Biochemist: How does a small helical protein grip a site where greasy side chains lie among acids and bases? The target is the Activator of Hsp90 ATPase homologue 1/2-like C-terminal domain-containing protein from Sphingomonadales.

The target sequence is: MTDPAAVHGNFTIKRRYPATPAKVFAACADPAIKKTWYAESDTHEIKAFESDFRVGGAERLTYLFGPDTPFPGVELTNEGVFHDIVDGRRIIISSRMGIAGRPISVALETMEVAEADGGTDLTCTFQGVFFEGSDGRAMREQGWSDLLDRLGRLLVG

The starting minibinder, 66 residues long, is: DDEEDEEEIKEVFKDLRELVEMIKNGASKEVVKERYEEIVKKYSNSKNQEIWKLLRVMAALIAMMQ

Structural biologist: It has to cover nonpolar surface while satisfying nearby polar groups. Every structure and binding effect here comes from calculation rather than experiment.

Biochemist: Changes are always in the binder, and the partners they touch are the target's. What about Arg17 to Tyr with Ala60 to Arg? In helix 1, Arg17 meets Pro70 and hydrogen-bonds to the Asp68 backbone. In helix 3, Ala60 touches Ile99 and shares a backbone hydrogen bond with Gly133.

Structural biologist: Predicted affinity falls. Tyr17 bonds to the Thr69 backbone instead. Arg60 pairs with Asp135 but loses the Gly133 bond and approaches target Arg140, which may repel it.

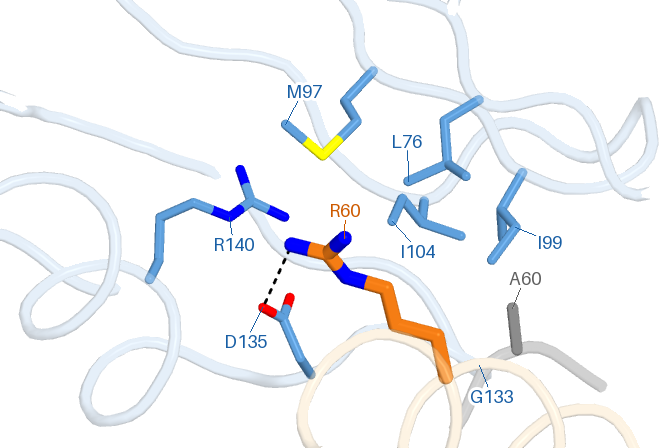
Ala60 to Arg, with the old side chain gray, the new one orange, and target residues, including Ile99, Asp135 and Arg140, blue. The close-ups each come from a single predicted structure, whose polar contacts are dashed; some don't hold up in repeat predictions, and the text doesn't count them.

Biochemist: And Trp52 to Tyr with Ala60 to Gln? Trp52, in helix 3, lies against Met139, Gln142 and Gly143 and hydrogen-bonds to Asp146.

Structural biologist: The calculation disfavors this mutant. Tyr52 keeps the packing but not the bond, while Gln60 reaches Ile104. The missing bond or crowding at 60 could be responsible.

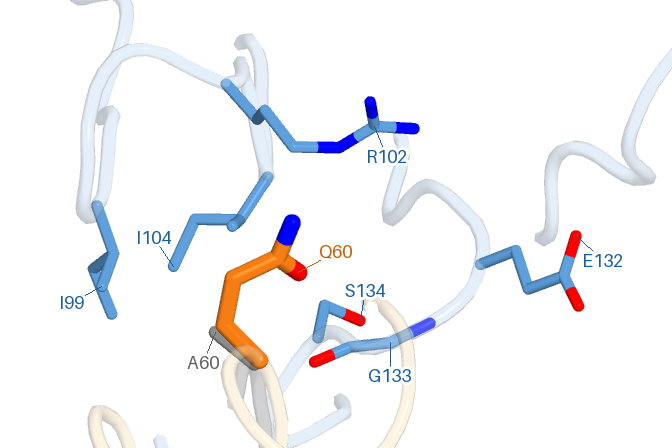
Ala60 to Gln near target Ile99, Ile104 and Gly133.

Biochemist: What of Glu50 to Lys with Ala60 to Leu? Glu50, in helix 3, hydrogen-bonds to Ser41 and Thr43.

Structural biologist: Predicted affinity falls sharply. Lys50 loses those bonds, Leu60 extends to Ile104 and Asp135, and the binder shifts, perhaps to accommodate the bulk.

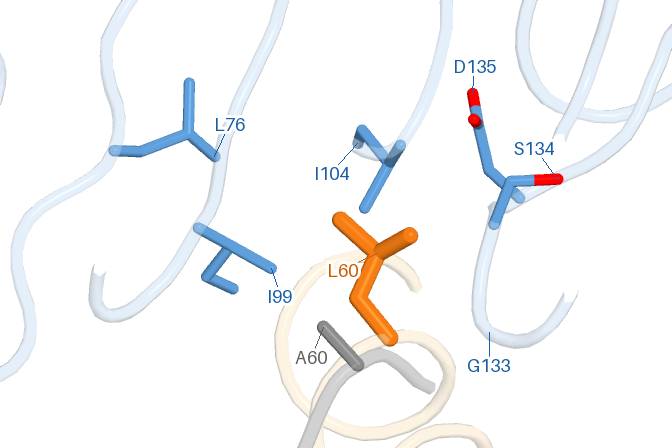
Ala60 to Leu near target Ile99, Ile104 and Asp135.

Biochemist: Phe13 to Gln with Ala59 to Arg? Phe13 covers Thr43, Thr69 and Pro70, while Ala59 grazes Gly133 and Ser134.

Structural biologist: That is inferior by the score. Gln13 keeps only Pro70, and Arg59 bonds to the Asp135 backbone. The contacts don't reveal which change costs more.

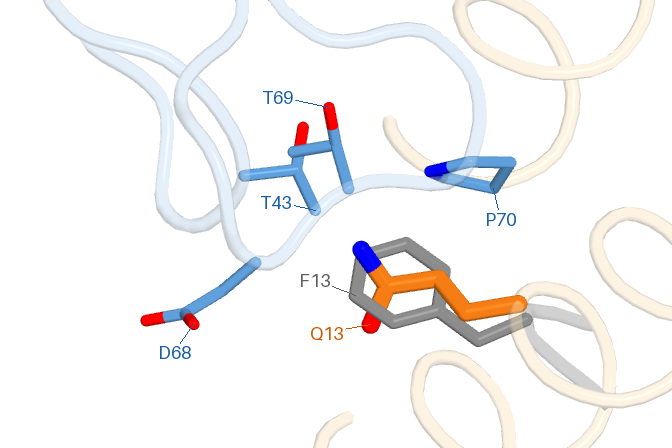
Phe13 to Gln near target Thr43, Thr69 and Pro70.

Biochemist: How about Trp52 to Leu with Leu54 to Ile? Leu54 rests on Phe65 and Phe71.

Structural biologist: The pair is predicted to be deleterious. Leu52 retains only Gln142 and Ile54 only Phe71, so less nonpolar surface is probably buried.

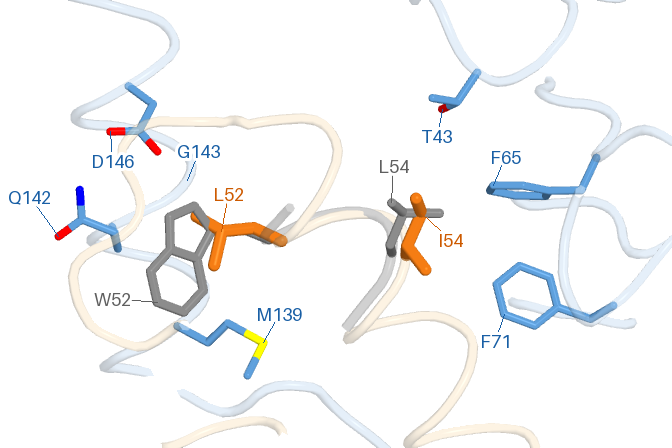
Trp52 to Leu and Leu54 to Ile near target Phe65, Phe71 and Gln142.

Biochemist: Back beside target Pro70 and Ile99, what about Phe13 to Met with Ala60 to Val?

Structural biologist: Predicted affinity decreases greatly. Met13 keeps the same partners, whereas Val60 adds Arg102 and Ile104 but loses the Gly133 bond. Its branching may hold the backbones apart.

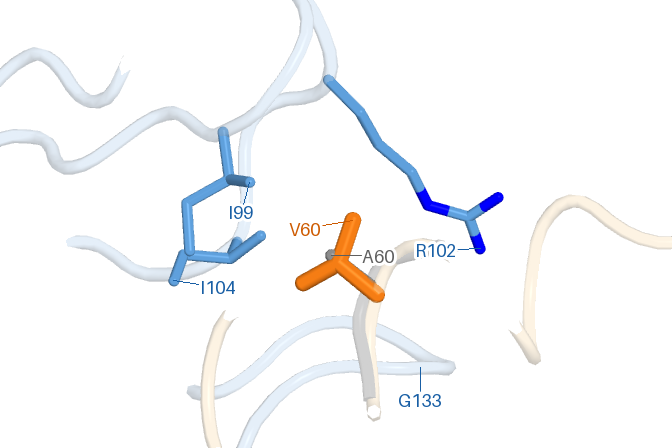
Ala60 to Val near target Ile99, Arg102 and Gly133.

Biochemist: Ile9 to Leu with Arg56 to Ala? Ile9 touches Thr43. Arg56 stretches over Met97, Ile99 and Ile104 to form a salt bridge with Asp135.

Structural biologist: The calculation disfavors it. Leu9 has no lasting contact, and Ala56 merely touches Asp135. Losing arginine's long chain and charge plausibly matters.

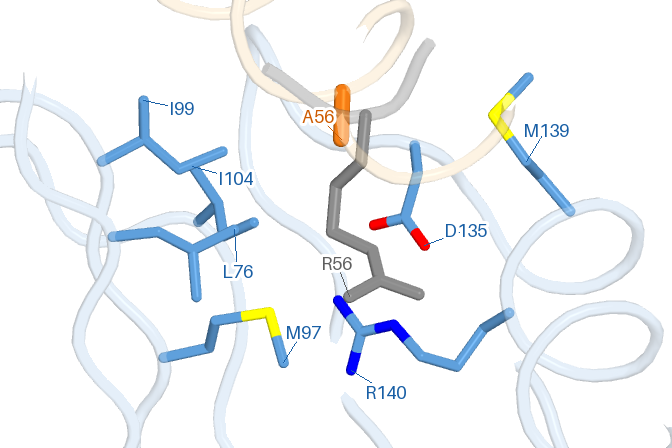
Arg56 to Ala near target Met97, Ile99 and Asp135.

Biochemist: Arg17 to Ser with Gln49 to Asp? Gln49 starts helix 3, against Asp146 and Leu147.

Structural biologist: Predicted affinity rises, and both changes carry forward in the current lead. Ser17 only brushes Pro70, but Asp49 gains a salt bridge to target Arg150, a likely contributor.

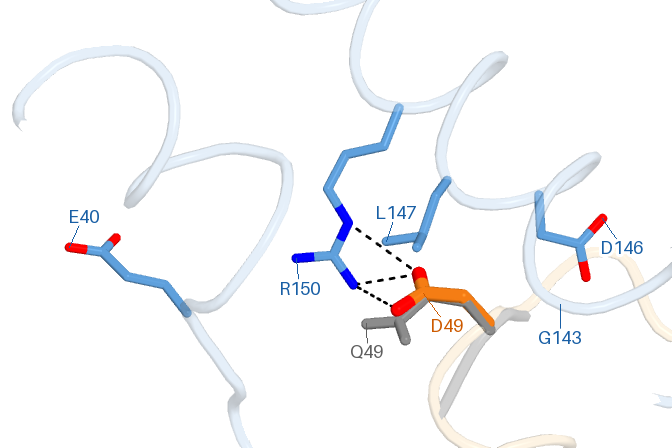
Gln49 to Asp near target Asp146, Leu147 and Arg150.

Biochemist: On that background, Phe13 to Val with Ala60 to Tyr, again facing Pro70 and Ile99?

Structural biologist: It is far inferior by the score. Val13 keeps only Pro70. Tyr60 preserves the Gly133 bond, but binder Arg56 leaves Ile99, suggesting crowding.

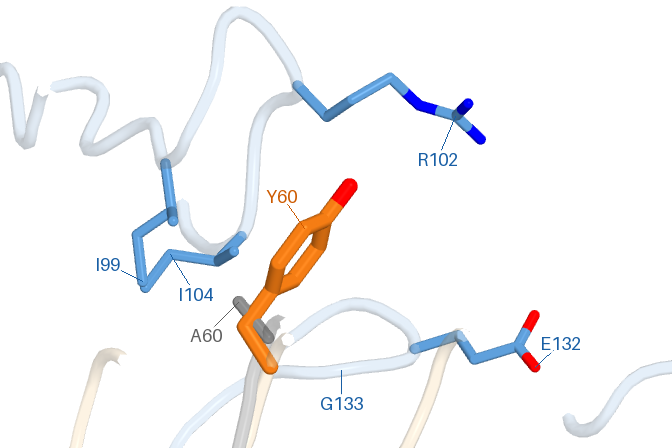
Ala60 to Tyr near target Ile99, Arg102 and Ile104.

Biochemist: Glu50 to Asn with Met58 to Lys? Glu50 now also engages Arg150 and the Asp42 backbone, and Met58 touches Phe71.

Structural biologist: This is predicted to be strongly deleterious. The binder cannot be placed reliably, so new contacts are unknown. Removing a salt bridge and putting charge beside a greasy patch might both hurt.

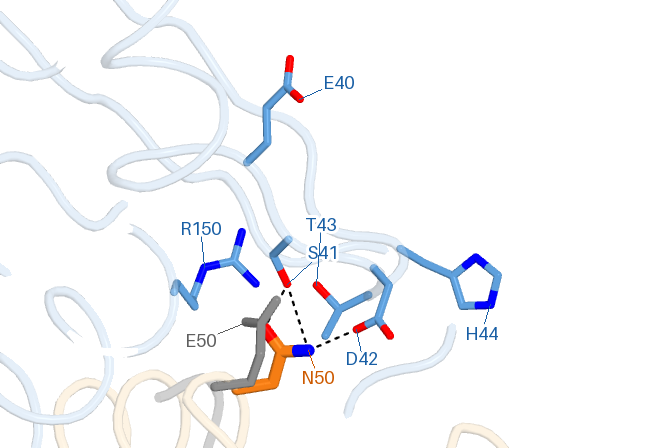
Glu50 to Asn, with target Ser41, Thr43 and Arg150.

Biochemist: What about Phe13 to Gln with Asp49 to Tyr, replacing the ring on Pro70 and an acid paired with Arg150?

Structural biologist: Predicted affinity increases, making this the current lead. Tyr49 lies against Gly143, Leu147 and Arg150, and its backbone bonds to Asp146. Binder Lys53 gains bonds to Ser41 and Thr43. Since Gln13 also appears in a disfavored mutant, tyrosine's broad packing is the likelier cause, though it isn't isolated.

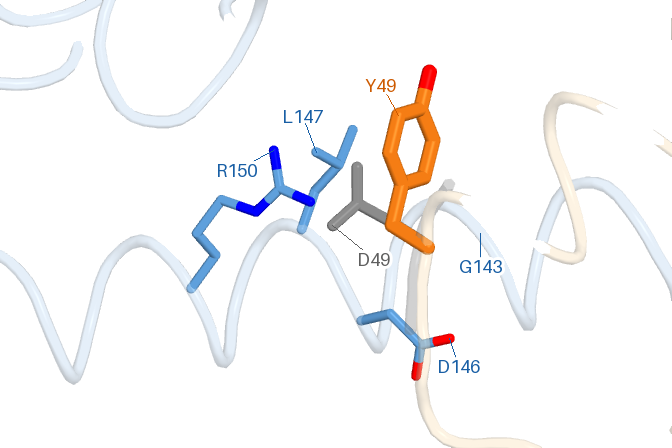
Asp49 to Tyr near target Gly143, Leu147 and Arg150.

Biochemist: Glu50 to Pro with Ala63 to Met? Glu50 still holds Ser41, Thr43 and Arg150, and Ala63 skims Arg102 and Gly133.

Structural biologist: Predicted affinity decreases. Met63 reaches Glu132 and Gly133, but that apparently cannot offset the polar bonds that proline gives up.

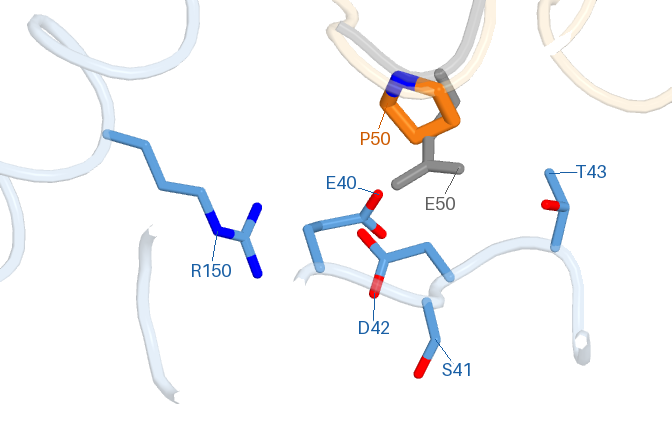
Glu50 to Pro near target Ser41, Thr43 and Arg150.

Biochemist: Val57 to Trp with Ala59 to Gln? Val57 nestles among Phe65, Phe71 and Ile99.

Structural biologist: The calculation strongly disfavors this mutant and yields no trustworthy arrangement. Tryptophan may simply overfill valine's space.

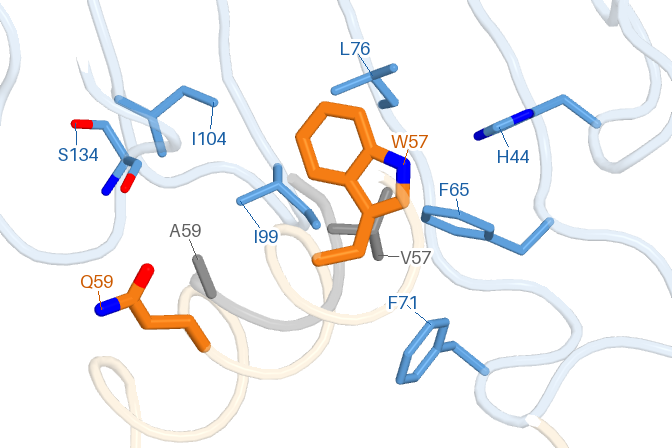
Val57 to Trp and Ala59 to Gln, with target Phe65, Phe71, Ile99 and Ser134.

Biochemist: Suppose Arg56 to Ala accompanies Ala59 to Arg, moving the charge that pairs with Asp135 one turn along?

Structural biologist: Predicted affinity falls. Ala56 hardly reaches the target. Arg59 touches Ser134 and bonds to the Asp135 backbone, seemingly a poor substitute for the salt bridge and packing.

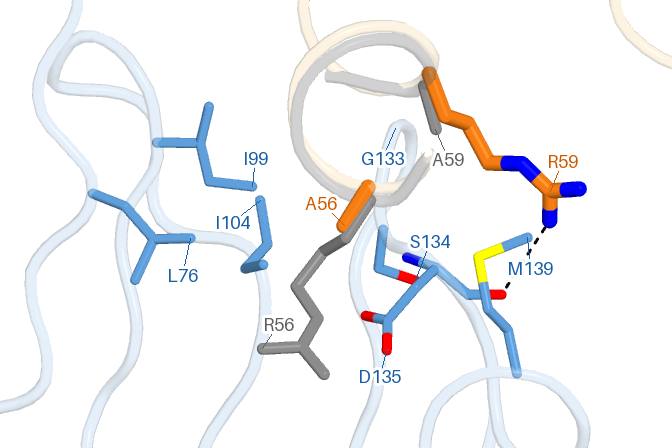
Arg56 to Ala and Ala59 to Arg near target Ile99, Ser134 and Asp135.

Biochemist: Glu50 to Asp with Lys53 to Glu? Both original residues bond to Ser41 and Thr43, and Lys53 also meets His44 and Phe65.

Structural biologist: That is predicted to be roughly neutral, so the current lead stays. Asp50 keeps Ser41 and Arg150, though it nears target Asp42, and Glu53 bonds to Thr43 and His44. Hydrogen bonding may matter more than charge at 53.

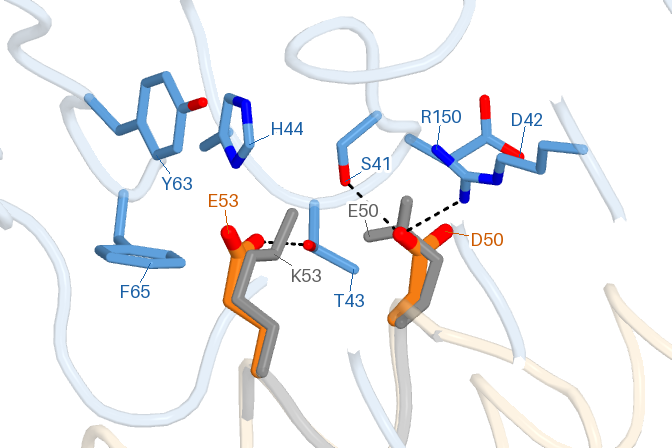
Lys53 to Glu and Glu50 to Asp near target Ser41, Thr43, His44 and Arg150.

Biochemist: Asp1 to Ser with Arg56 to Ala? Unlike Arg56, the terminal Asp1 has no stable partner.

Structural biologist: Predicted affinity falls steeply. Ser1 also sits free, pointing to Ala56, which only touches Asp135. The contacts don't clearly explain why this drop exceeds those of the other Ala56 mutants.

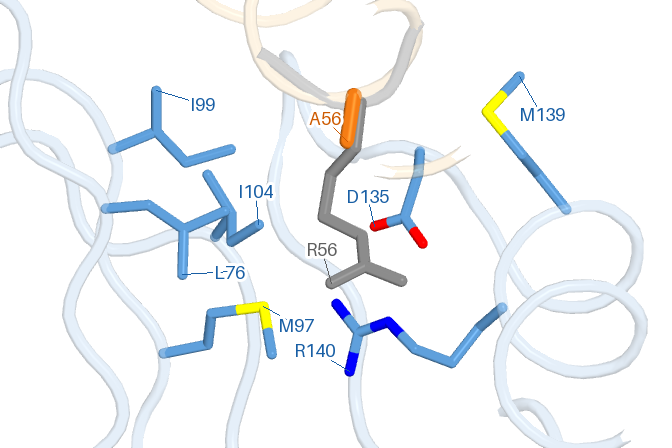
Arg56 to Ala near target Ile99, Ile104 and Asp135.

Biochemist: Ser46 to Tyr with Trp52 to Leu? Ser46, in a loop, just reaches Gln142 and Asp146, both partners of Trp52.

Structural biologist: The mutant is inferior by the score. Tyr46 finds no steady partner and Leu52 keeps only Gln142, again suggesting that the indole's breadth and hydrogen bond count.

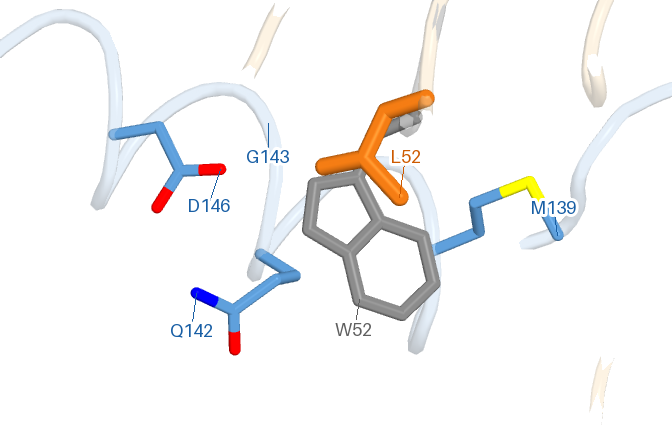
Trp52 to Leu near target Met139, Gln142 and Asp146.

Biochemist: Which design is best overall?

Structural biologist: The one carrying Phe13 to Gln, Arg17 to Ser and Gln49 to Tyr, with predicted affinity far above the start and a confidently modelled interface.

Its sequence is: DDEEDEEEIKEVQKDLSELVEMIKNGASKEVVKERYEEIVKKYSNSKNYEIWKLLRVMAALIAMMQ

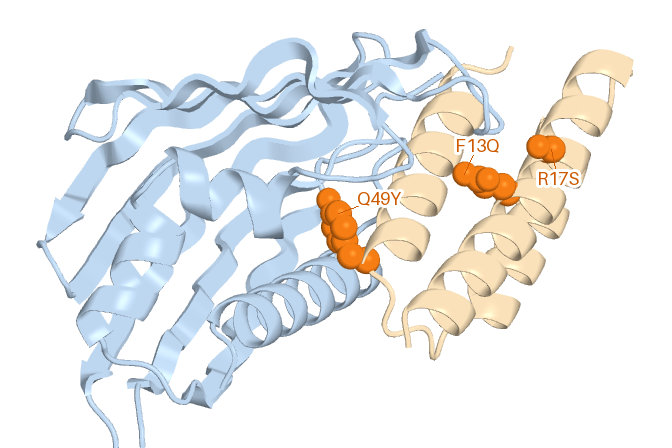
The final complex, with the target pale blue, the binder pale orange and the changed side chains as orange spheres.

Biochemist: So what does this target want?

Structural biologist: The predictions favor an interface carried by helix 3, although paired changes leave individual roles inferred. They favor tyrosine at 49 and tryptophan at 52 against the target helix bearing Asp146, an acid at 50 for Ser41 and Arg150, and a hydrogen-bonding side chain at 53. Arginine at 56 spans the nonpolar strand residues to reach Asp135, leucine at 54 and valine at 57 suit Phe65 and Phe71, and alanine at 60 fits against Ile99. They argue against shrinking 52 or 56, removing the acid at 50, enlarging 57 or 60, and possibly putting a charge at 58.